The target is a DUF5615 domain-containing protein from Bacillota.

Target sequence: MKFLVDVCAGGRLSAWLATAGHDVQEVRNRDRCMPDEQVMEWAVKEKRIIITADKDFGELSVARGQRHFGIIRLPDVPFALRTYLLGKVLERQVYISYLEEGSIITVSSRRIRVRKFNHLG

Starting antibody Fv, with each chain numbered sequentially: VH: EVQLQESGAELVRPGTSVKMSCKAAGYNITDSVMGWVKQRPGHGLEWIGDILMGTGYANYNEKFKGKATLTADTSSSTAYMQLSSLTSEDSALYYCARRSILDYDTDVYWGQGTLVTVSA VL: DIVMTQSPASLSASVGETVTITCRASENIRKDLTWYQQKQGKSPQLLVYNANKLAEGVPSRFSGSGSGTQFSLKINSLQPEDFGSYYCQHDSESSSTFGTGTKLEIK

Structure prediction before any mutation:
Amino acid sequence: MKFLVDVCAGGRLSAWLATAGHDVQEVRNRDRCMPDEQVMEWAVKEKRIIITADKDFGELSVARGQRHFGIIRLPDVPFALRTYLLGKVLERQVYISYLEEGSIITVSSRRIRVRKFNHLG
Amino acid sequence: EVQLQESGAELVRPGTSVKMSCKAAGYNITDSVMGWVKQRPGHGLEWIGDILMGTGYANYNEKFKGKATLTADTSSSTAYMQLSSLTSEDSALYYCARRSILDYDTDVYWGQGTLVTVSA
Amino acid sequence: DIVMTQSPASLSASVGETVTITCRASENIRKDLTWYQQKQGKSPQLLVYNANKLAEGVPSRFSGSGSGTQFSLKINSLQPEDFGSYYCQHDSESSSTFGTGTKLEIK
């Protein structure tokens, strides 16, 4: 799968995904101060799933209808738990299908929630 | 269907601790979020905390930090709650409730409750 | 910390009446609200999730509505089995909050 990992999610997660065979790009390697809108444009151009630890990432841009190929918001928890939870999302085809449709998946230690892109329709 | 078996009623003295259990029969519960809820007579429901069984990671209501300790044993499909430094305010019915991290909104089952009575 | 306030705290009604119970959140929770029914001496039972979706097996005389900070549970044509207590609930990423509760009694 193709991912774009934002600065807040960190290099350990990018390495973990790369070791699992995924195609990973990191926002920090291009521009550590990149605005959310620009991150989302990059992800759309390259058809990447955005992974972020920022609970507010892209909130205004998504509300304004900016397209994306999925956003995964990860919790602020120890790395082992974060990768366990991300693994639960990535192992299930239903979540992958939601991401491909431009859904936001918010992950916590209690709950995996899907927020569909076109809820205004 | 998931069935939850809570441990039996407890009559305990102030200042002691009590440990209760909640067993999920017939299920691999690694993706289960096991919650604990307090209900006193004439009071509503009060969330204590929950634990993700497969990881042992727990969330607590701030009010119950230092009072309640949640643990999990995935090999026996059992969640535990220990209440420490018991007072009469801890006399209540304590429910466990199971949710799936994957189907959290719809996949909820409740135990029958464990009655704790703290009496001098 | 989100506070969930229900009203009324208690309500008397007759079989066949229609009642509405409200739940107010102290901040915007979108549609992230659950309703439970608790009959006396029983465990809570799921009624409504995501503010307006009926749980499996719940009669269509129950309906949930609202978003943001204001939510309602409506029970049309009350049946004898509907008397008991009702609680709203919100779950955040790391915590859970129940409403103050509403006791529905037979008149």

All structures and binding effects here are computed predictions, not experimental measurements.

The first mutant is heavy T55→V. The threonine rests against target helix residues L81 and Y84. As for this mutation, the binder ends up with about the same predicted affinity, so the starting design remains the incumbent. Similarly shaped valine keeps both contacts, suggesting the hydroxyl is dispensable.

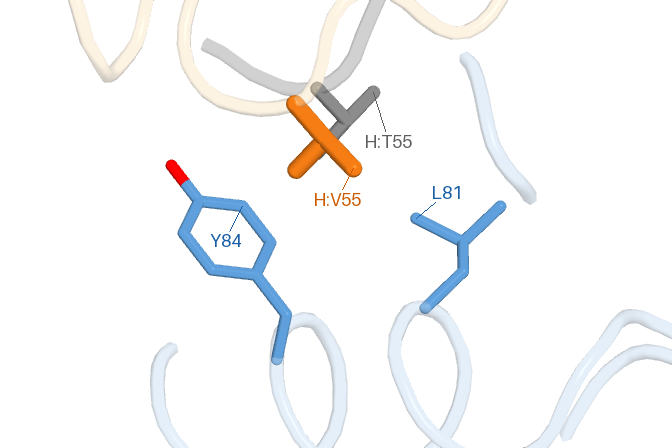
Heavy T55→V beside target L81 and Y84, with the old side chain gray, the new one orange and target residues blue. Dashes in these pictures mark polar contacts in a single prediction; the text counts only contacts that most of the models share.

Next is heavy D105→E + light D32→G + light E93→Y. Both aspartates pair with target R111, D32 also with R113, while E93 touches target S108. This mutant vs. the incumbent: predicted weaker. E105 keeps its salt bridge and Y93 extends to target K55 and T106, but G32 loses contact. Removing that charge may hurt, though the mutations are not tested separately.

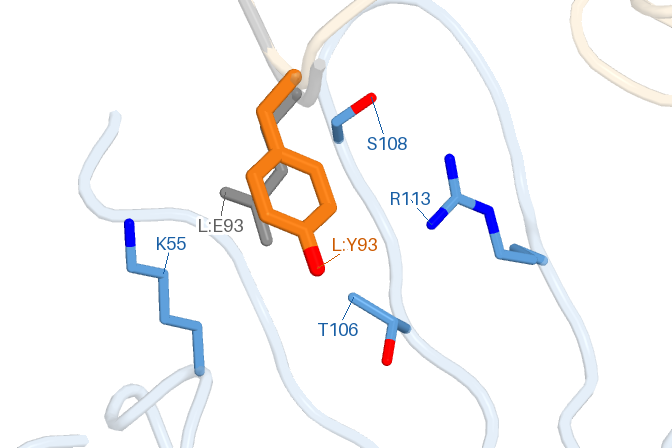
Light E93→Y with target K55, T106, S108 and R113.

Light S94→D replaces a serine that only grazes target R110. In the event of this mutation, predicted affinity stays put. The aspartate also just brushes R110, apparently too peripheral to form a salt bridge.

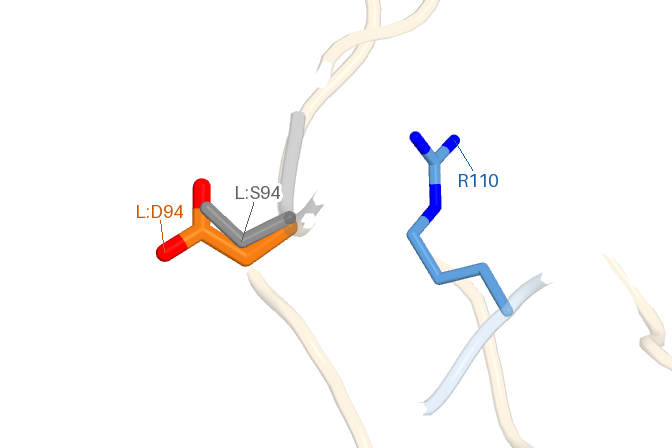
Light S94→D near target R110.

The binder is changed by heavy I101→L + heavy D105→H + light S92→G. I101 lies along target R110, R111 and I112, hydrogen-bonding backbone to backbone with I112. D105 pairs with R111, and S92's backbone bonds to R110. What follows for predicted binding is severe impairment. The complex cannot be modelled reliably, so contacts offer no explanation.

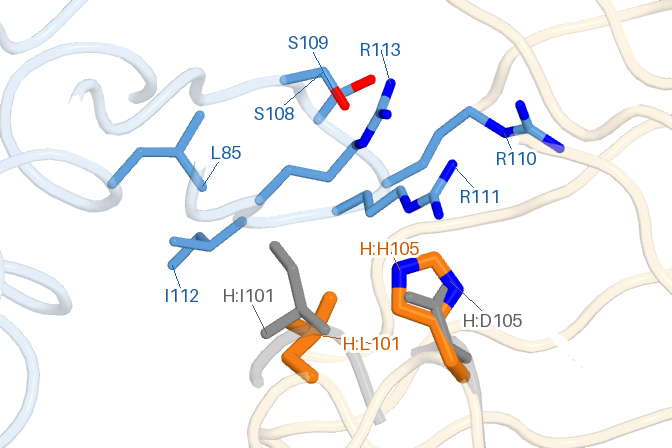
Heavy I101→L and D105→H, overlaid on the earlier pose, with target L85 and S108 through R113.

In heavy Y104→F + light R30→N + light E93→I, the original tyrosine contacts target R110 and R111, hydrogen-bonding to R110. R30 sits near the like-charged target R115, and E93 touches target S108. As for this trio, modelled binding ends up much as before. F104 loses the hydrogen bond, N30 removes the like-charge pairing, and I93 adds a backbone bond to S108. These effects may be small or may cancel.

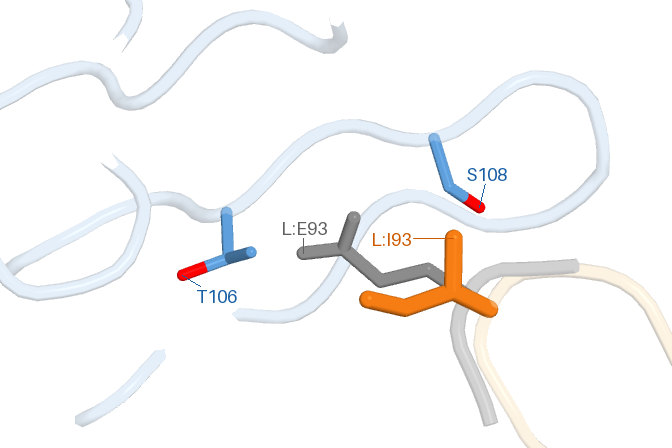
Light E93→I with target T106 and S108.

Heavy I101→L + heavy Y104→F + light D32→N alters the residues lying along target R110 to I112 and the aspartate bridging R111 and R113. This combination vs. the incumbent: far weaker, by prediction. No trustworthy pose emerges. Both severe losses so far include I101→L, but neither isolates it.

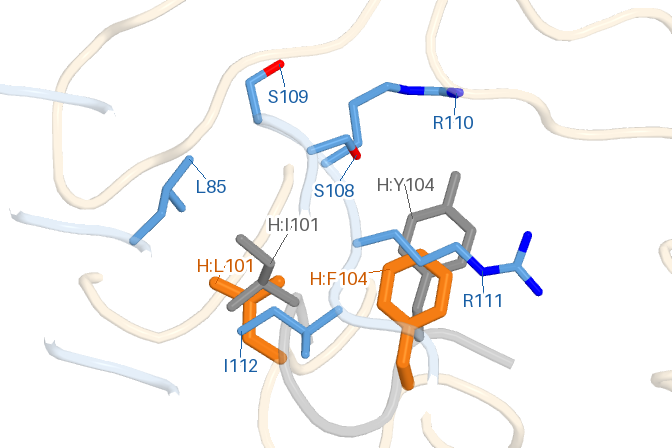
Heavy I101→L and Y104→F, overlaid on the earlier pose, with target L85 and S108 through I112.

Now take heavy D31→W + heavy I101→F + light S92→V. D31 forms a salt bridge with target K88, I101 follows target R110 to I112, and S92 bonds to R110. In the event of these mutations, affinity is expected to hold steady. W31 leans on K88 without the charge pairing, while F101 reaches target L85, perhaps compensating. Both backbone hydrogen bonds survive the new side chains.

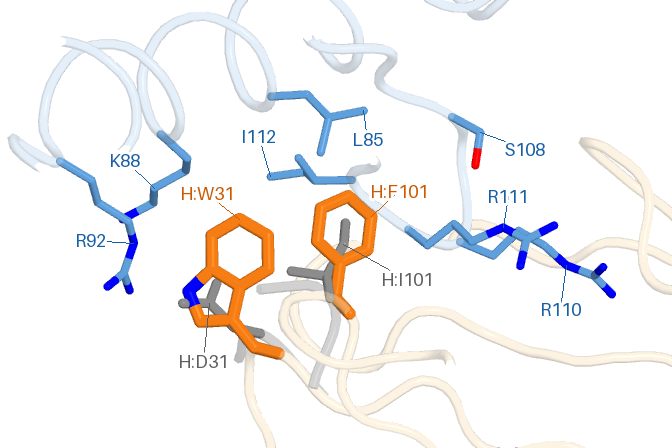
Heavy I101→F and D31→W with target L85, K88, R92, S108 and R110 through I112.

The binder is changed by light S96→E, where serine scarcely meets target R110. What follows for computed binding is no net effect. Glutamate does form a salt bridge, but R110 already pairs with heavy D50 and light D91, so another acid probably adds little.

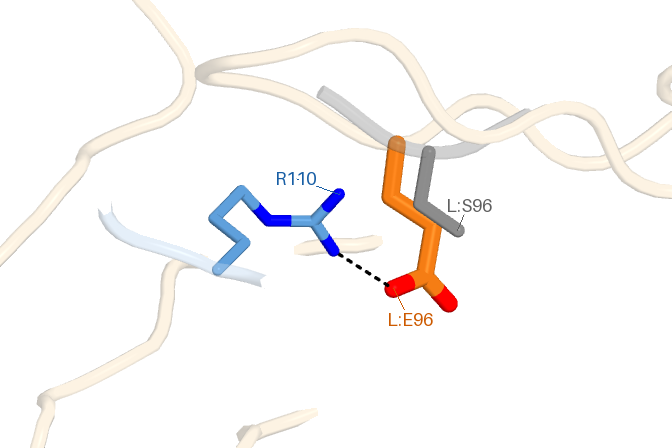
Light S96→E beside target R110.

Light S96→D puts a shorter acid in place of the same serine at the edge of target R110. As for this version, predicted binding again ends up about the same. D96 pairs with R110, while light D91 switches to target R111 and light D32 lets go of R111. Salt bridges seem to be exchanged rather than accumulated.

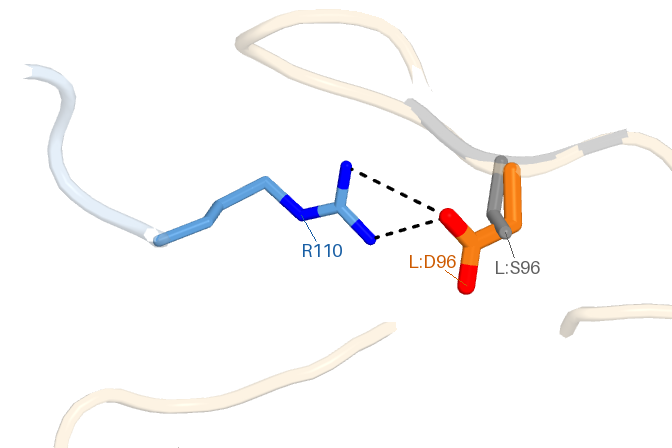
Light S96→D beside target R110.

Next comes heavy T55→V + heavy N59→W + light R30→K. T55 touches target L81 and Y84, N59 hydrogen-bonds to target S109 and touches R110, and R30 neighbors target R115. This mutant vs. the incumbent: weaker in the prediction. W59 covers S109 and R110 without the hydrogen bond, V55 loses L81, K30 makes no lasting contact, and light D91 loses its R110 salt bridge. Since T55→V alone is neutral, crowding by tryptophan is a plausible cause.

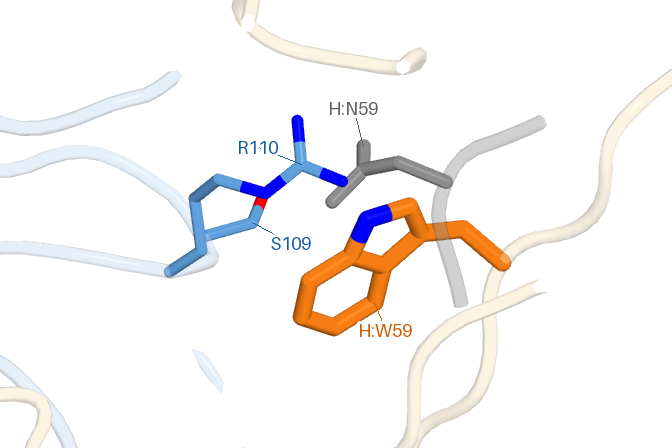
Heavy N59→W with target S109 and R110.

Heavy L102→F changes a CDR-H3 leucine that rests on target R92 and Y95. In the event of this mutation, predicted affinity increases, and the mutant becomes the incumbent. Phenylalanine keeps those partners and adds target K88 and I112. Its broad ring probably fills the space between helix and strand better, outweighing losses such as the salt bridge from light D32 to target R111.

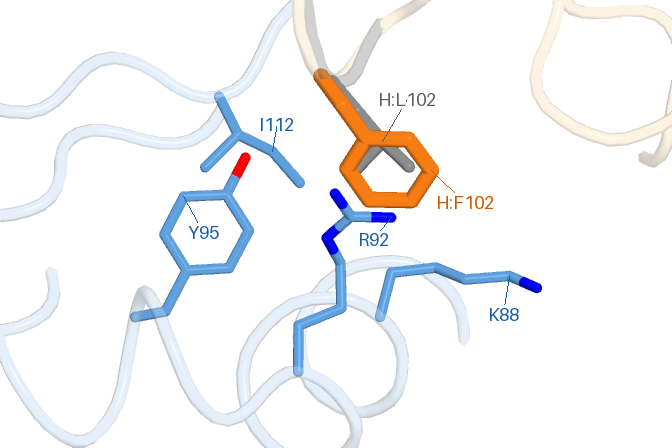
Heavy L102→F among target K88, R92, Y95 and I112.

With F102 carried forward, the binder is changed by heavy Y57→G. The tyrosine lies against target L81 and S109. What follows for modelled binding is impairment. Glycine reaches neither, and small gains by the light chain apparently cannot replace the ring's packing.

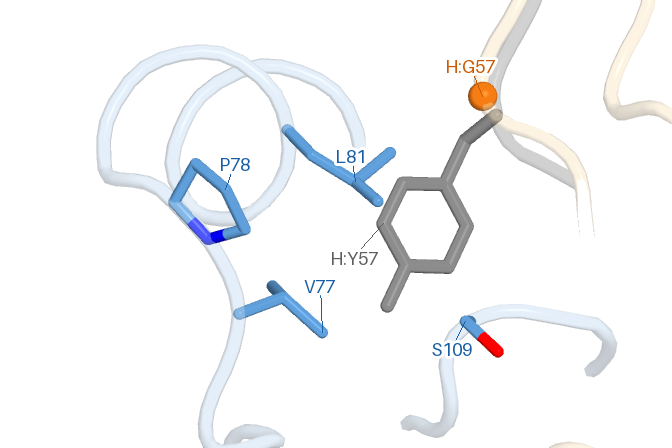
Heavy Y57→G with target V77, P78, L81 and S109.

Consider heavy I101→L + heavy T106→P + light D32→N. In the incumbent, I101 contacts target R110 and I112, T106 has no stable partner, and D32 pairs with target R113. As for these mutations, the binder ends up with better predicted binding, and all three are kept. L101 retains the backbone bond to I112 and trades R110 for target L85 and R111. P106 only skims R111, and N32 only skims R113. Elsewhere, heavy Y104 leaves R110 and heavy D31 gains a salt bridge to target R92.

Proline may favor a better-fitting CDR-H3 shape, though no mutation can be credited alone. I101→L and D32→N earlier appeared together in a severe predicted loss, so their effect seems to depend on the surrounding residues.

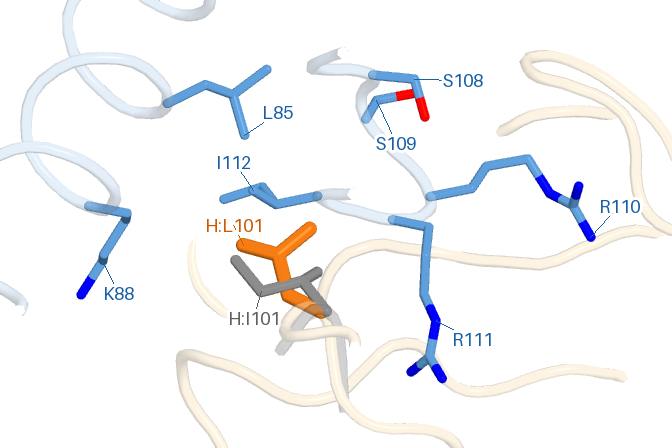
Heavy I101→L with target L85, K88 and S108 through I112.

Heavy D31→E lengthens an acid now paired with target K88 and R92. This mutation vs. the incumbent: predicted equivalent. Glutamate keeps both salt bridges but approaches the like-charged target E91, so its extra reach seems to buy nothing.

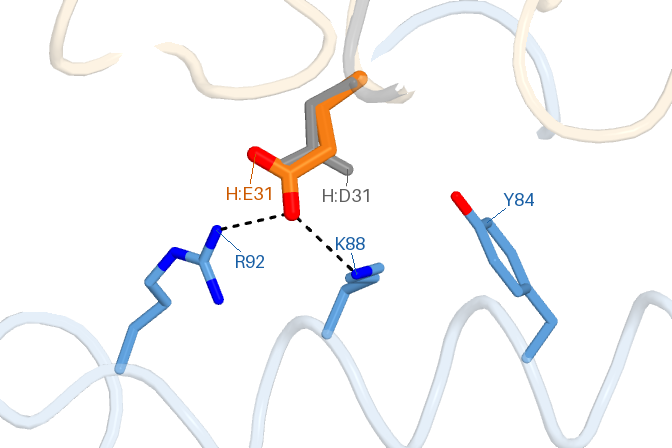
Heavy D31→E with target Y84, K88 and R92.

Heavy S100→R + heavy D103→E + heavy Y104→I reworks CDR-H3. S100's backbone bonds to target R111. D103 hydrogen-bonds to target Y95 and the backbones of I112 and V114, while Y104 lies against target R92, V94 and Y95, hydrogen-bonding to R92. In the event of these mutations, affinity is expected to decrease. R100 hardly contacts R111, E103 gains a salt bridge to target R113 but loses Y95, and I104 gives up V94 and the R92 hydrogen bond. Heavy D31 also loses its salt bridges. Together, these losses probably outweigh the new pairing.

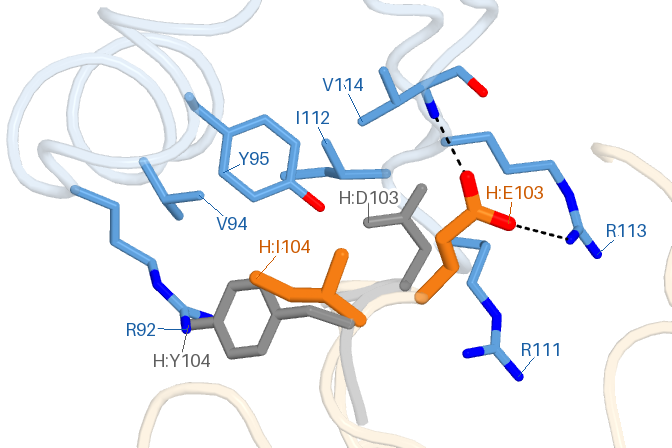
Heavy D103→E and Y104→I with target R92, V94, Y95 and R111 through V114.

The best design carries heavy I101→L + heavy L102→F + heavy T106→P + light D32→N and is predicted to bind far better than the start: VH: EVQLQESGAELVRPGTSVKMSCKAAGYNITDSVMGWVKQRPGHGLEWIGDILMGTGYANYNEKFKGKATLTADTSSSTAYMQLSSLTSEDSALYYCARRSLFDYDPDVYWGQGTLVTVSA VL: DIVMTQSPASLSASVGETVTITCRASENIRKNLTWYQQKQGKSPQLLVYNANKLAEGVPSRFSGSGSGTQFSLKINSLQPEDFGSYYCQHDSESSSTFGTGTKLEIK

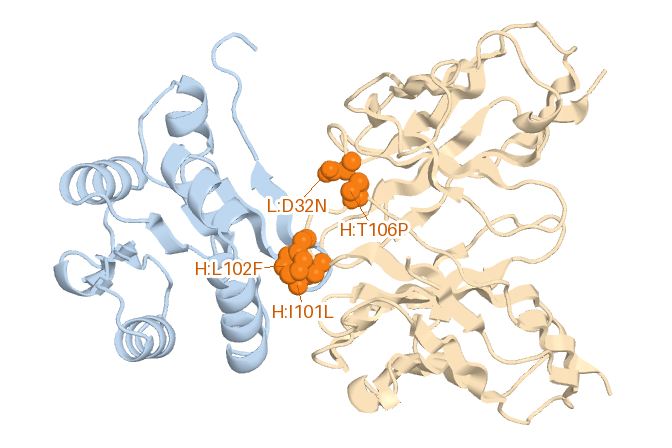
The final complex, target pale blue and binder pale orange, with mutated side chains as orange spheres.

The predictions favor a CDR-H3 that hydrogen-bonds to the backbone of target I112 and packs against the neighboring helices. Heavy 102 prefers phenylalanine to leucine amid target K88, R92, Y95 and I112, the only gain traced to a single mutation. Around it, the favored loop has hydrophobic L101, the short acid D103, aromatic Y104 and P106, all supported only in combination.

Heavy Y57 supplies a ring against target L81 and S109, with small, polar N59 nearby. Acids at heavy 50 and light 91 hold target R110, and either acid at heavy 31 suits target K88 and R92. The predictions argue against stripping heavy 57 to glycine and, less certainly, against bulk at heavy 59 or replacing heavy 100, 103 and 104 together. Extra acids around target R110 bring no predicted benefit.